# Shaping a minibinder against a C_GCAxxG_C_C family protein

The target was a bacterial protein of the C_GCAxxG_C_C family, and the starting design was an 87-residue helical minibinder.

Target sequence: MSMERTDEAVALHVAGSACSQAVFTVFAEELGLEPSVAHRISGGFGGGIGRMGLTCGAVTGGIMALSLALGAADSADQDSKLELYQIVAEYIERLKAFKGSIECRVLLEGADLWTTEGRDTVKARQLSEKVCNPMIREAVEEAERILSEKGIFKG

Starting binder sequence: QEEELELIARAFFRRRLRRMSKAERRAFLRRLGIEVPEGGDEDEEEEEEEELLQAFYRRWLRENGYDPADYEGFRAFARFFLEKLRQ

The predicted pose of the binder on its target:
């Protein structure tokens, strides 16, 4: 199951979805959300949040999946809210350790995604394949592991 | 590269076919121009449909001049595939 989910996430990204869309969408159906809705919600997180080079979309996509599965449905449930923060912090530290950063600009070697030159650099250096796809796989694997440990998925 | 793209493509197709009913899958494959055999076991039918689609994908790449080891071919096919799904 985990290999198939990671392969689908990479496939979505190669097909044109942002990293955030690729990661979040592959969890949507099992978590009771229409994949098209998940794809729409996660769209603004692409390119390190609107191509601003901030937090990597693979990371934010996984945070959305964890939030959907484990988050508080309203303000009365402060325990779930606070527990989710701890889970997200650990998730972030794991992904940070994997590639040394979770900042899209840093991961893409400083490329400015708002410029043609920056996007051409990403393509010329194959950073999508060498950096983004591995980040997507790791983000999906880690989110899936956490959700399995919480009894959301069969481990 | 070519082996990885084959796996990625298969995952992409399978996820979408599995969301369809049998009738929807067969209608979709026919819209692509794929001849769909009659009958068989449900499990064997899904495997056959997946293999037919994978073969169509490889042929489509050749006919459109794409290198099977180049991600651009899969990207172009995925666009075509999704366009046909919406019809």
């Amino acid at each position: 199951m985990s290999m198939e989910r990671t392969d689908e996430a990479v496939a979505l990204h190669v097909a044109g979805s942002a990293c955030s869309q690729a990661v979040f969408t592959v969890f949507a159906e099992e978590l009771g959300l229409e994949p098209s809705v998940a794809h729409r919600i996660s769209g603004g997180f692409g390119g390190g949040i609107g191509r601003m080079g901030l937090t990597c979309g693979a990371v934010t996509g996984g945070i959305m999946a964890l939030s959907l599965a484990l988050g508080a449905a309203d303000s009365a449930d402060q325990d779930s809210k606070l527990e989710l923060y701890q889970i997200v912090a650990e998730y972030i530290e794991r992904l940070k350790a994997f590639k040394g950063s979770i900042e899209c600009r840093v991961l893409l070697e400083g490329a400015d995604l708002w410029t043609t030159e920056g996007r051409d650099t990403v393509k010329a250096r194959q950073l999508s394949e060498k950096v983004c796809n591995p980040m997507i796989r790791e983000a999906v694997e880690e989110a899936e592991r956490i959700l399995s440990e919480k009894g959301i998925f069969k481990g | 590269q070519e082996e990885e793209l084959e796996l990625i493509a298969r995952a992409f197709f399978r996820r979408r076919l599995r969301r369809m009913s049998k009738a929807e899958r067969r209608a979709f494959l026919r819209r692509l121009g794929i001849e769909v055999p009659e009958g068989g076991d449900e499990d064997e039918e899904e495997e056959e449909e997946e293999e037919l689609l994978q073969a169509f994908y490889r042929r489509w790449l050749r006919e459109n001049g794409y290198d099977p080891a180049d991600y651009e071919g899969f990207r172009a096919f995925a666009r075509f595939f999704l366009e046909k799904l919406r019809q």

The site was largely helical. Target Val10, Ala11, Leu12, Val14 and Ala15 formed a nonpolar patch, bordered by acidic Glu4, Asp7, Glu8, Glu29 and Glu129 and by basic Arg137. The binder met it with helices 1 and 4.

Each variant was made from the best design so far, called the parent sequence. All structures and changes in binding described here were predicted, not measured.

## 1. Y71K

In the predictions, Y71K appeared to boost binding. On binder helix 4, Tyr71 had rested against target Val14 and Glu129. Lysine kept both contacts and added a salt bridge to Glu129, which probably outweighed the loss of contacts from binder Phe12 to target Ala15 and binder Arg15 to target Glu8. The mutation was carried forward.

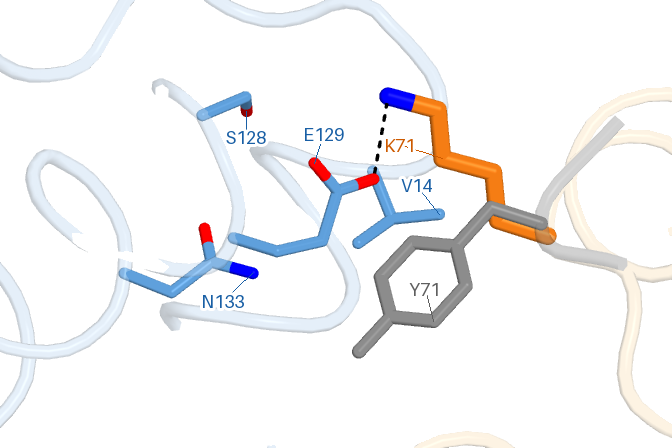
Y71K near target Val14 and Glu129, with the old side chain gray, the new one orange and target residues blue. Dashes in these pictures mark polar contacts in a single prediction; the text counts only contacts that most of the models share.

## 2. I8K/F12V

Variant I8K/F12V was modelled as a severely compromised binder and was dropped. On binder helix 1, Ile8 had covered target Asp7, Val10, Ala11 and Val14, while Phe12 met target Ala11. The variant could not be placed reliably. Putting a charge on the nonpolar patch while shrinking a neighbor plausibly spoiled the fit.

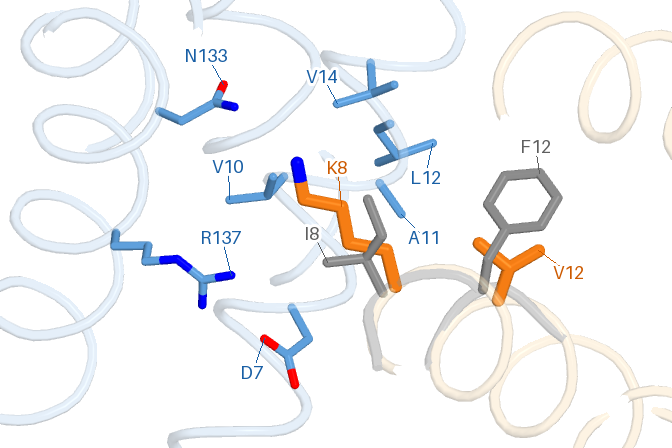
I8K/F12V laid onto the parent's pose, near target Val10, Ala11, Leu12 and Val14.

## 3. R19W/R75Q/A78G

According to the structural model, R19W/R75Q/A78G greatly decreased binding, so the parent sequence stood. Binder Arg19 had paired with target Glu29 and Glu34, Arg75 had hydrogen-bonded to the backbone of target Val14, and Ala78 had grazed target Ala15. No convincing complex emerged, and no single mutation could be blamed.

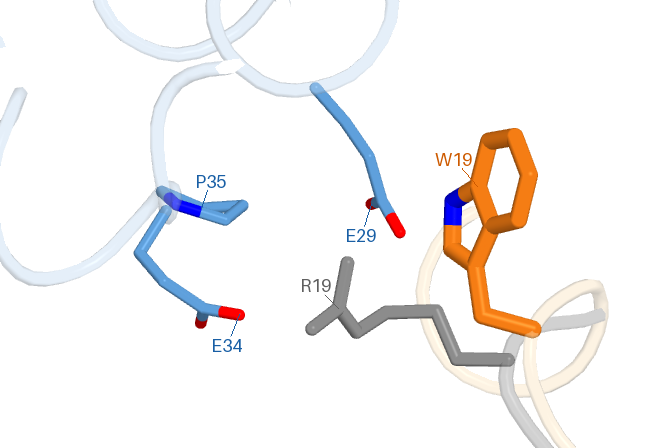
R19W beside target Glu29, Glu34 and Pro35.

## 4. L7R/R16H

The L7R/R16H variant was predicted to perform far better than the parent sequence. Binder Leu7 had only brushed target Asp7, whereas arginine lay against it and formed a salt bridge, despite the like charge of nearby target Arg137. Binder His16 made no lasting contact. Elsewhere, binder Phe12 reached target Leu12, and binder Arg15 and Arg18 paired with target Glu8. Better charge matching was a likely explanation, and both mutations were kept.

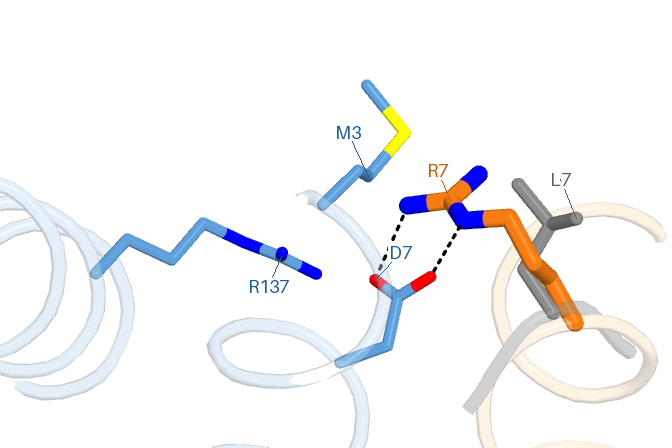
L7R beside target Met3, Asp7 and Arg137.

## 5. R7M

Predicted affinity for the R7M variant went down. Uncharged methionine scarcely reached target Asp7 and could not form the salt bridge. Binder Glu4 also lost target Arg137, and binder Phe74 lost target Ala11. This single change supported the value of binder Arg7, which stayed.

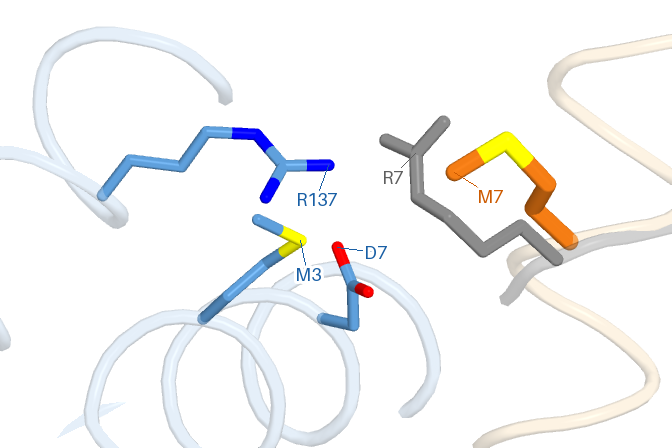
R7M beside target Met3, Asp7 and Arg137.

## 6. R15L/E46V/Q54M

The computed effect of R15L/E46V/Q54M on binding was detrimental. Binder Arg15 had formed a salt bridge with target Glu8 and a hydrogen bond to the backbone of target Thr25. Leucine instead leaned on target Glu8 and Leu12. Binder positions 46 and 54, on helix 3, had no stable target contact before or after. The variant was discarded.

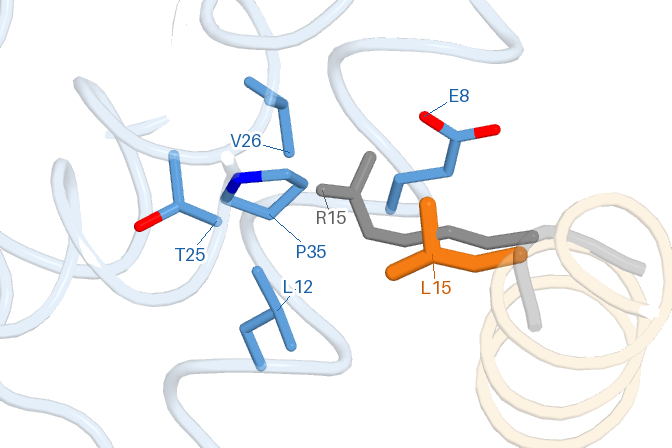
R15L among target Glu8, Leu12, Thr25 and Val26.

## 7. R15L

Modelled alone, R15L appeared to be neutral and was not adopted. Leucine again met target Glu8 and Leu12, while binder Phe12 and Ala78 settled against target Ala15, so packing may have offset the lost polar bonds. The previous decline therefore pointed to E46V, Q54M or both, for reasons the contacts did not reveal.

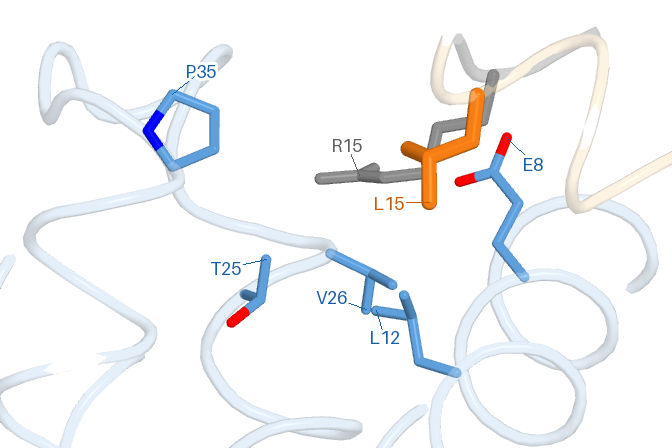
R15L near target Glu8, Leu12, Thr25 and Val26.

## 8. I8P/K71I/R75D

Variant I8P/K71I/R75D behaved computationally as a much poorer binder and was rejected. It found no dependable position on the target. Proline may have distorted binder helix 1 over target Val10 and Ala11, isoleucine could not pair with target Glu129, and aspartate could not donate arginine's hydrogen bond to target Val14. Any of these could have contributed.

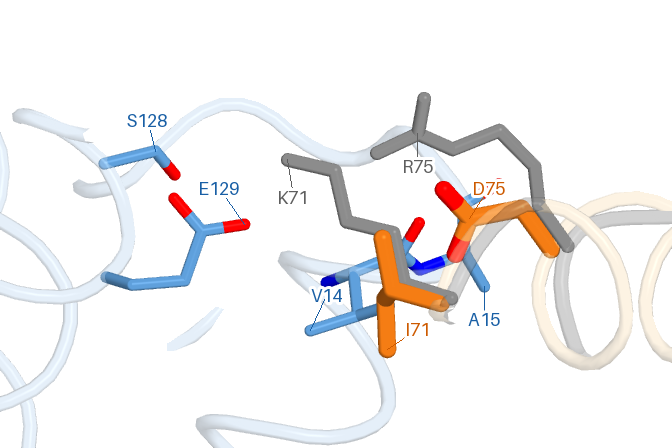
R75D and K71I laid onto the parent's pose, near target Val14, Ala15 and Glu129.

## 9. R15E/K71D/A78T

In the structural model, R15E/K71D/A78T sharply decreased binding, leaving no credible complex. Binder Arg15 and Lys71 had paired with target Glu8 and Glu129, respectively, so reversing their charges probably turned attraction into repulsion. The role of binder Thr78 could not be separated. The parent sequence remained.

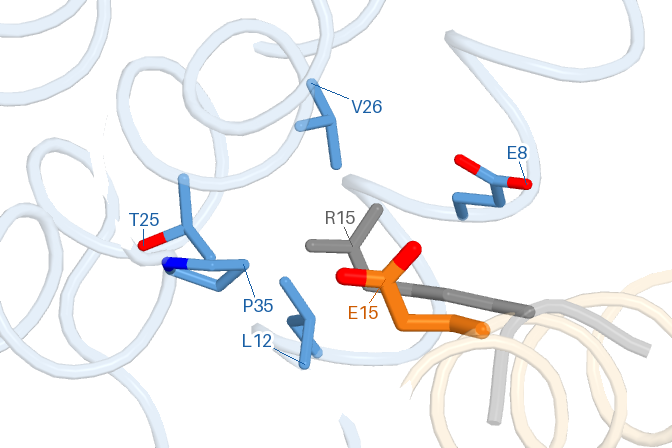
R15E among target Glu8, Leu12, Thr25 and Val26.

## 10. F12L/R18H/R75P

The F12L/R18H/R75P variant was predicted to perform far worse than the parent sequence and was set aside. Binder Phe12 had covered target Ala11 and Leu12, and binder Arg18 had bridged target Glu4 and Glu8. The variant's placement was uncertain, but reduced packing, lost charge and a proline in helix 4 were all plausible causes.

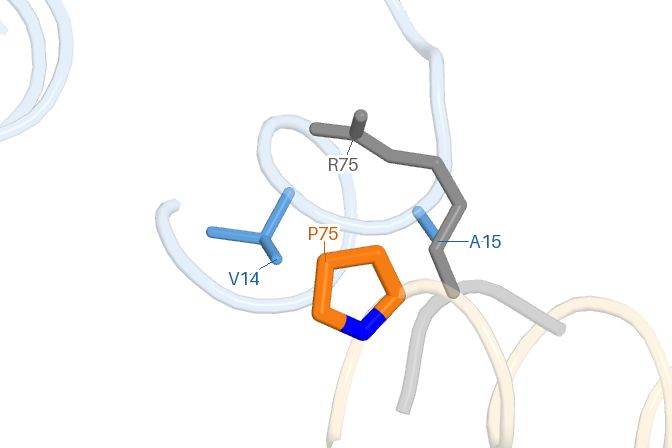
R75P beside target Val14 and Ala15.

## 11. E4D/R19H/F74S

Predicted affinity for E4D/R19H/F74S fell steeply, and the parent sequence was retained. Binder Glu4 had paired with target Arg137, and binder Arg19 with target Glu29. Binder Phe74 had spanned target Ala11, Val14 and Ala15, a surface that small, polar serine would cover poorly. No reliable arrangement emerged to show which loss mattered.

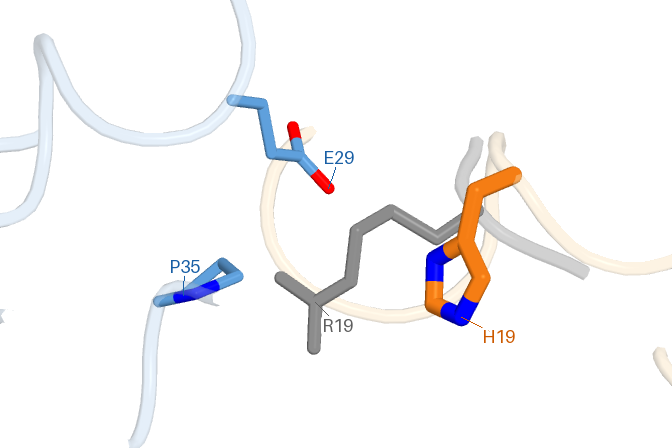
R19H laid onto the parent's pose, near target Glu29 and Pro35.

## 12. R19H

The modelled effect of R19H alone on binding was neutral, and it was not kept. Histidine lost contact with target Pro35 but still met Glu29, with a hydrogen bond replacing the salt bridge. This tolerance implicated E4D, F74S or both in the preceding collapse.

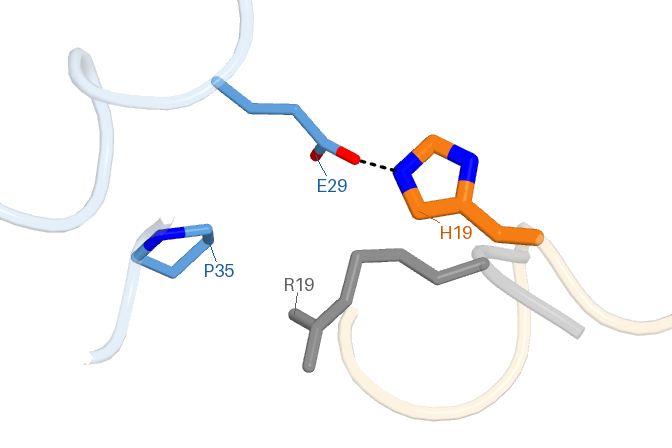
R19H beside target Glu29 and Pro35.

## 13. I8L/R19K/R75E

In the predictions, I8L/R19K/R75E appeared to compromise binding. Binder Leu8 retained target Val10 and Ala11 and added Asp7. However, binder Lys19 made no salt bridge to target Glu29, and binder Glu75 lacked the backbone hydrogen bond to target Val14. These losses, or the added negative charge, may have outweighed a new salt bridge from binder Glu72 to target Lys123. The variant was dropped.

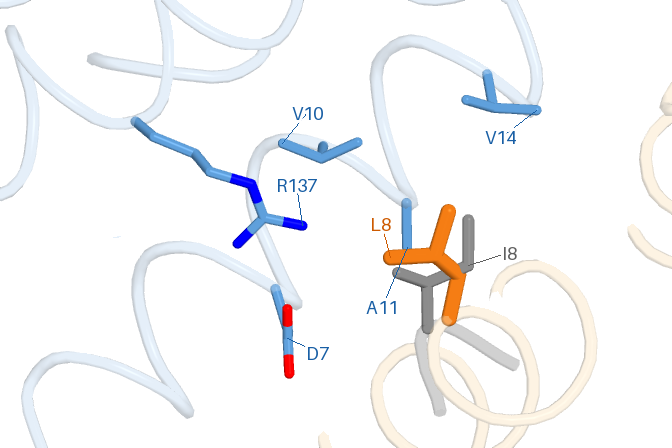
I8L among target Asp7, Val10, Ala11 and Val14.

## 14. I8L/R14A/R15L

Variant I8L/R14A/R15L was modelled as an improved binder and became the parent sequence. Binder Leu8 again extended to target Asp7, and Leu15 traded polar bonds for packing against target Glu8 and Leu12. Binder Ala14 gave up only a glancing contact with target Glu4. Since R15L alone had been neutral, the gain probably involved I8L, R14A or the combination.

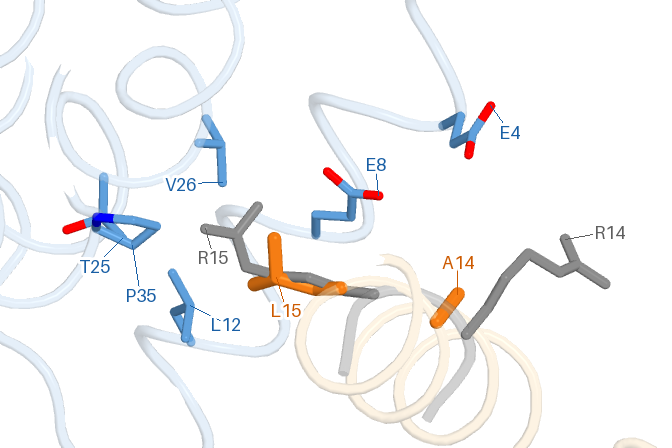
R15L and R14A near target Glu4, Glu8, Leu12 and Thr25.

## 15. R19W/R75K/L82Y

According to the structural model, R19W/R75K/L82Y increased binding, and all three mutations were carried forward. Binder Trp19 replaced arginine's salt bridges with a broad ring against target Thr25, Glu29 and Pro35. Binder Lys75 rested on target Val14 without the backbone hydrogen bond, and Tyr82 just reached target Leu12. Added packing was a plausible cause, although no mutation was isolated. R19W had also appeared in variant 3, suggesting that its companions mattered.

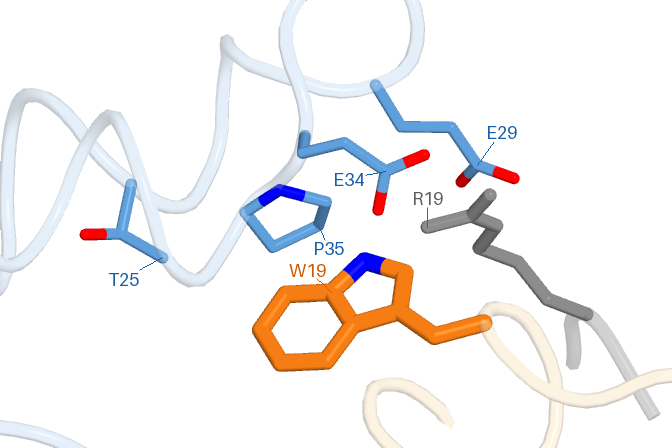
R19W among target Thr25, Glu29, Glu34 and Pro35.

## 16. L8D/A11Y/L15K

The L8D/A11Y/L15K variant was predicted to perform far worse than the parent sequence and was rejected. Binder Asp8 lost leucine's contacts with target Asp7 and Val10. Binder Tyr11 hydrogen-bonded to target Asp7, and binder Lys15 paired with target Glu8 but approached target Arg5. Binder Phe12 and Phe74 both lost target Ala11, so the new polar bonds apparently could not repay the disrupted packing.

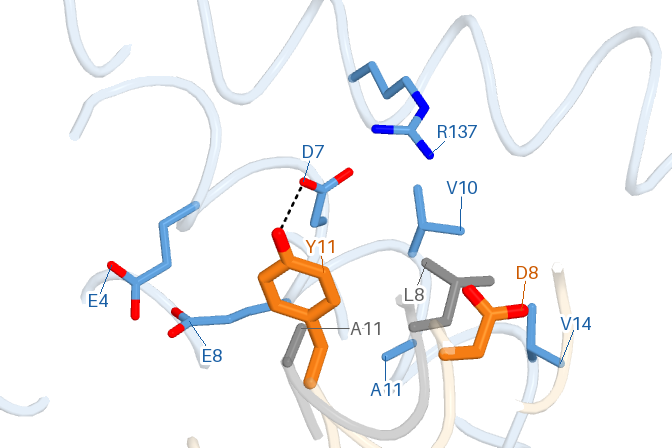
L8D and A11Y near target Glu4, Asp7, Glu8, Val10 and Ala11.

## What the target wants from a binder

Variant 15 was the best design overall, with predicted binding far better than at the start. It carried L7R/I8L/R14A/R15L/R16H/R19W/Y71K/R75K/L82Y.

Final binder sequence: QEEELERLARAFFALHLRWMSKAERRAFLRRLGIEVPEGGDEDEEEEEEEELLQAFYRRWLRENGYDPADKEGFKAFARFFYEKLRQ

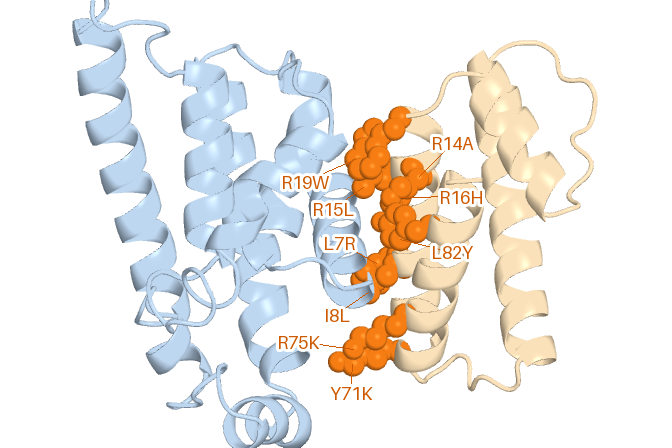
The final complex, with the target pale blue, the binder pale orange and side chains that differ from the start as orange spheres.

The predictions favored nonpolar cover over the target's patch from Val10 to Ala15. On the binder, this came from leucine or isoleucine at position 8, Phe12 and Phe74, with small Ala11 and Ala78 alongside, although these positions were changed only in combinations.

Around that center, they favored positive side chains facing acids: binder Arg7 with target Asp7, Lys71 with target Glu129, and Arg18 with target Glu4 and Glu8. Single mutations supported the first two. Other binder positions were more permissive: 15 accepted arginine or leucine, 19 accepted arginine, histidine or tryptophan, and 75 accepted arginine or lysine.

The predictions disfavored combinations that put charge at binder position 8, acids at 15, 71 or 75, proline in either contacting helix, or smaller residues in place of Phe12 or Phe74.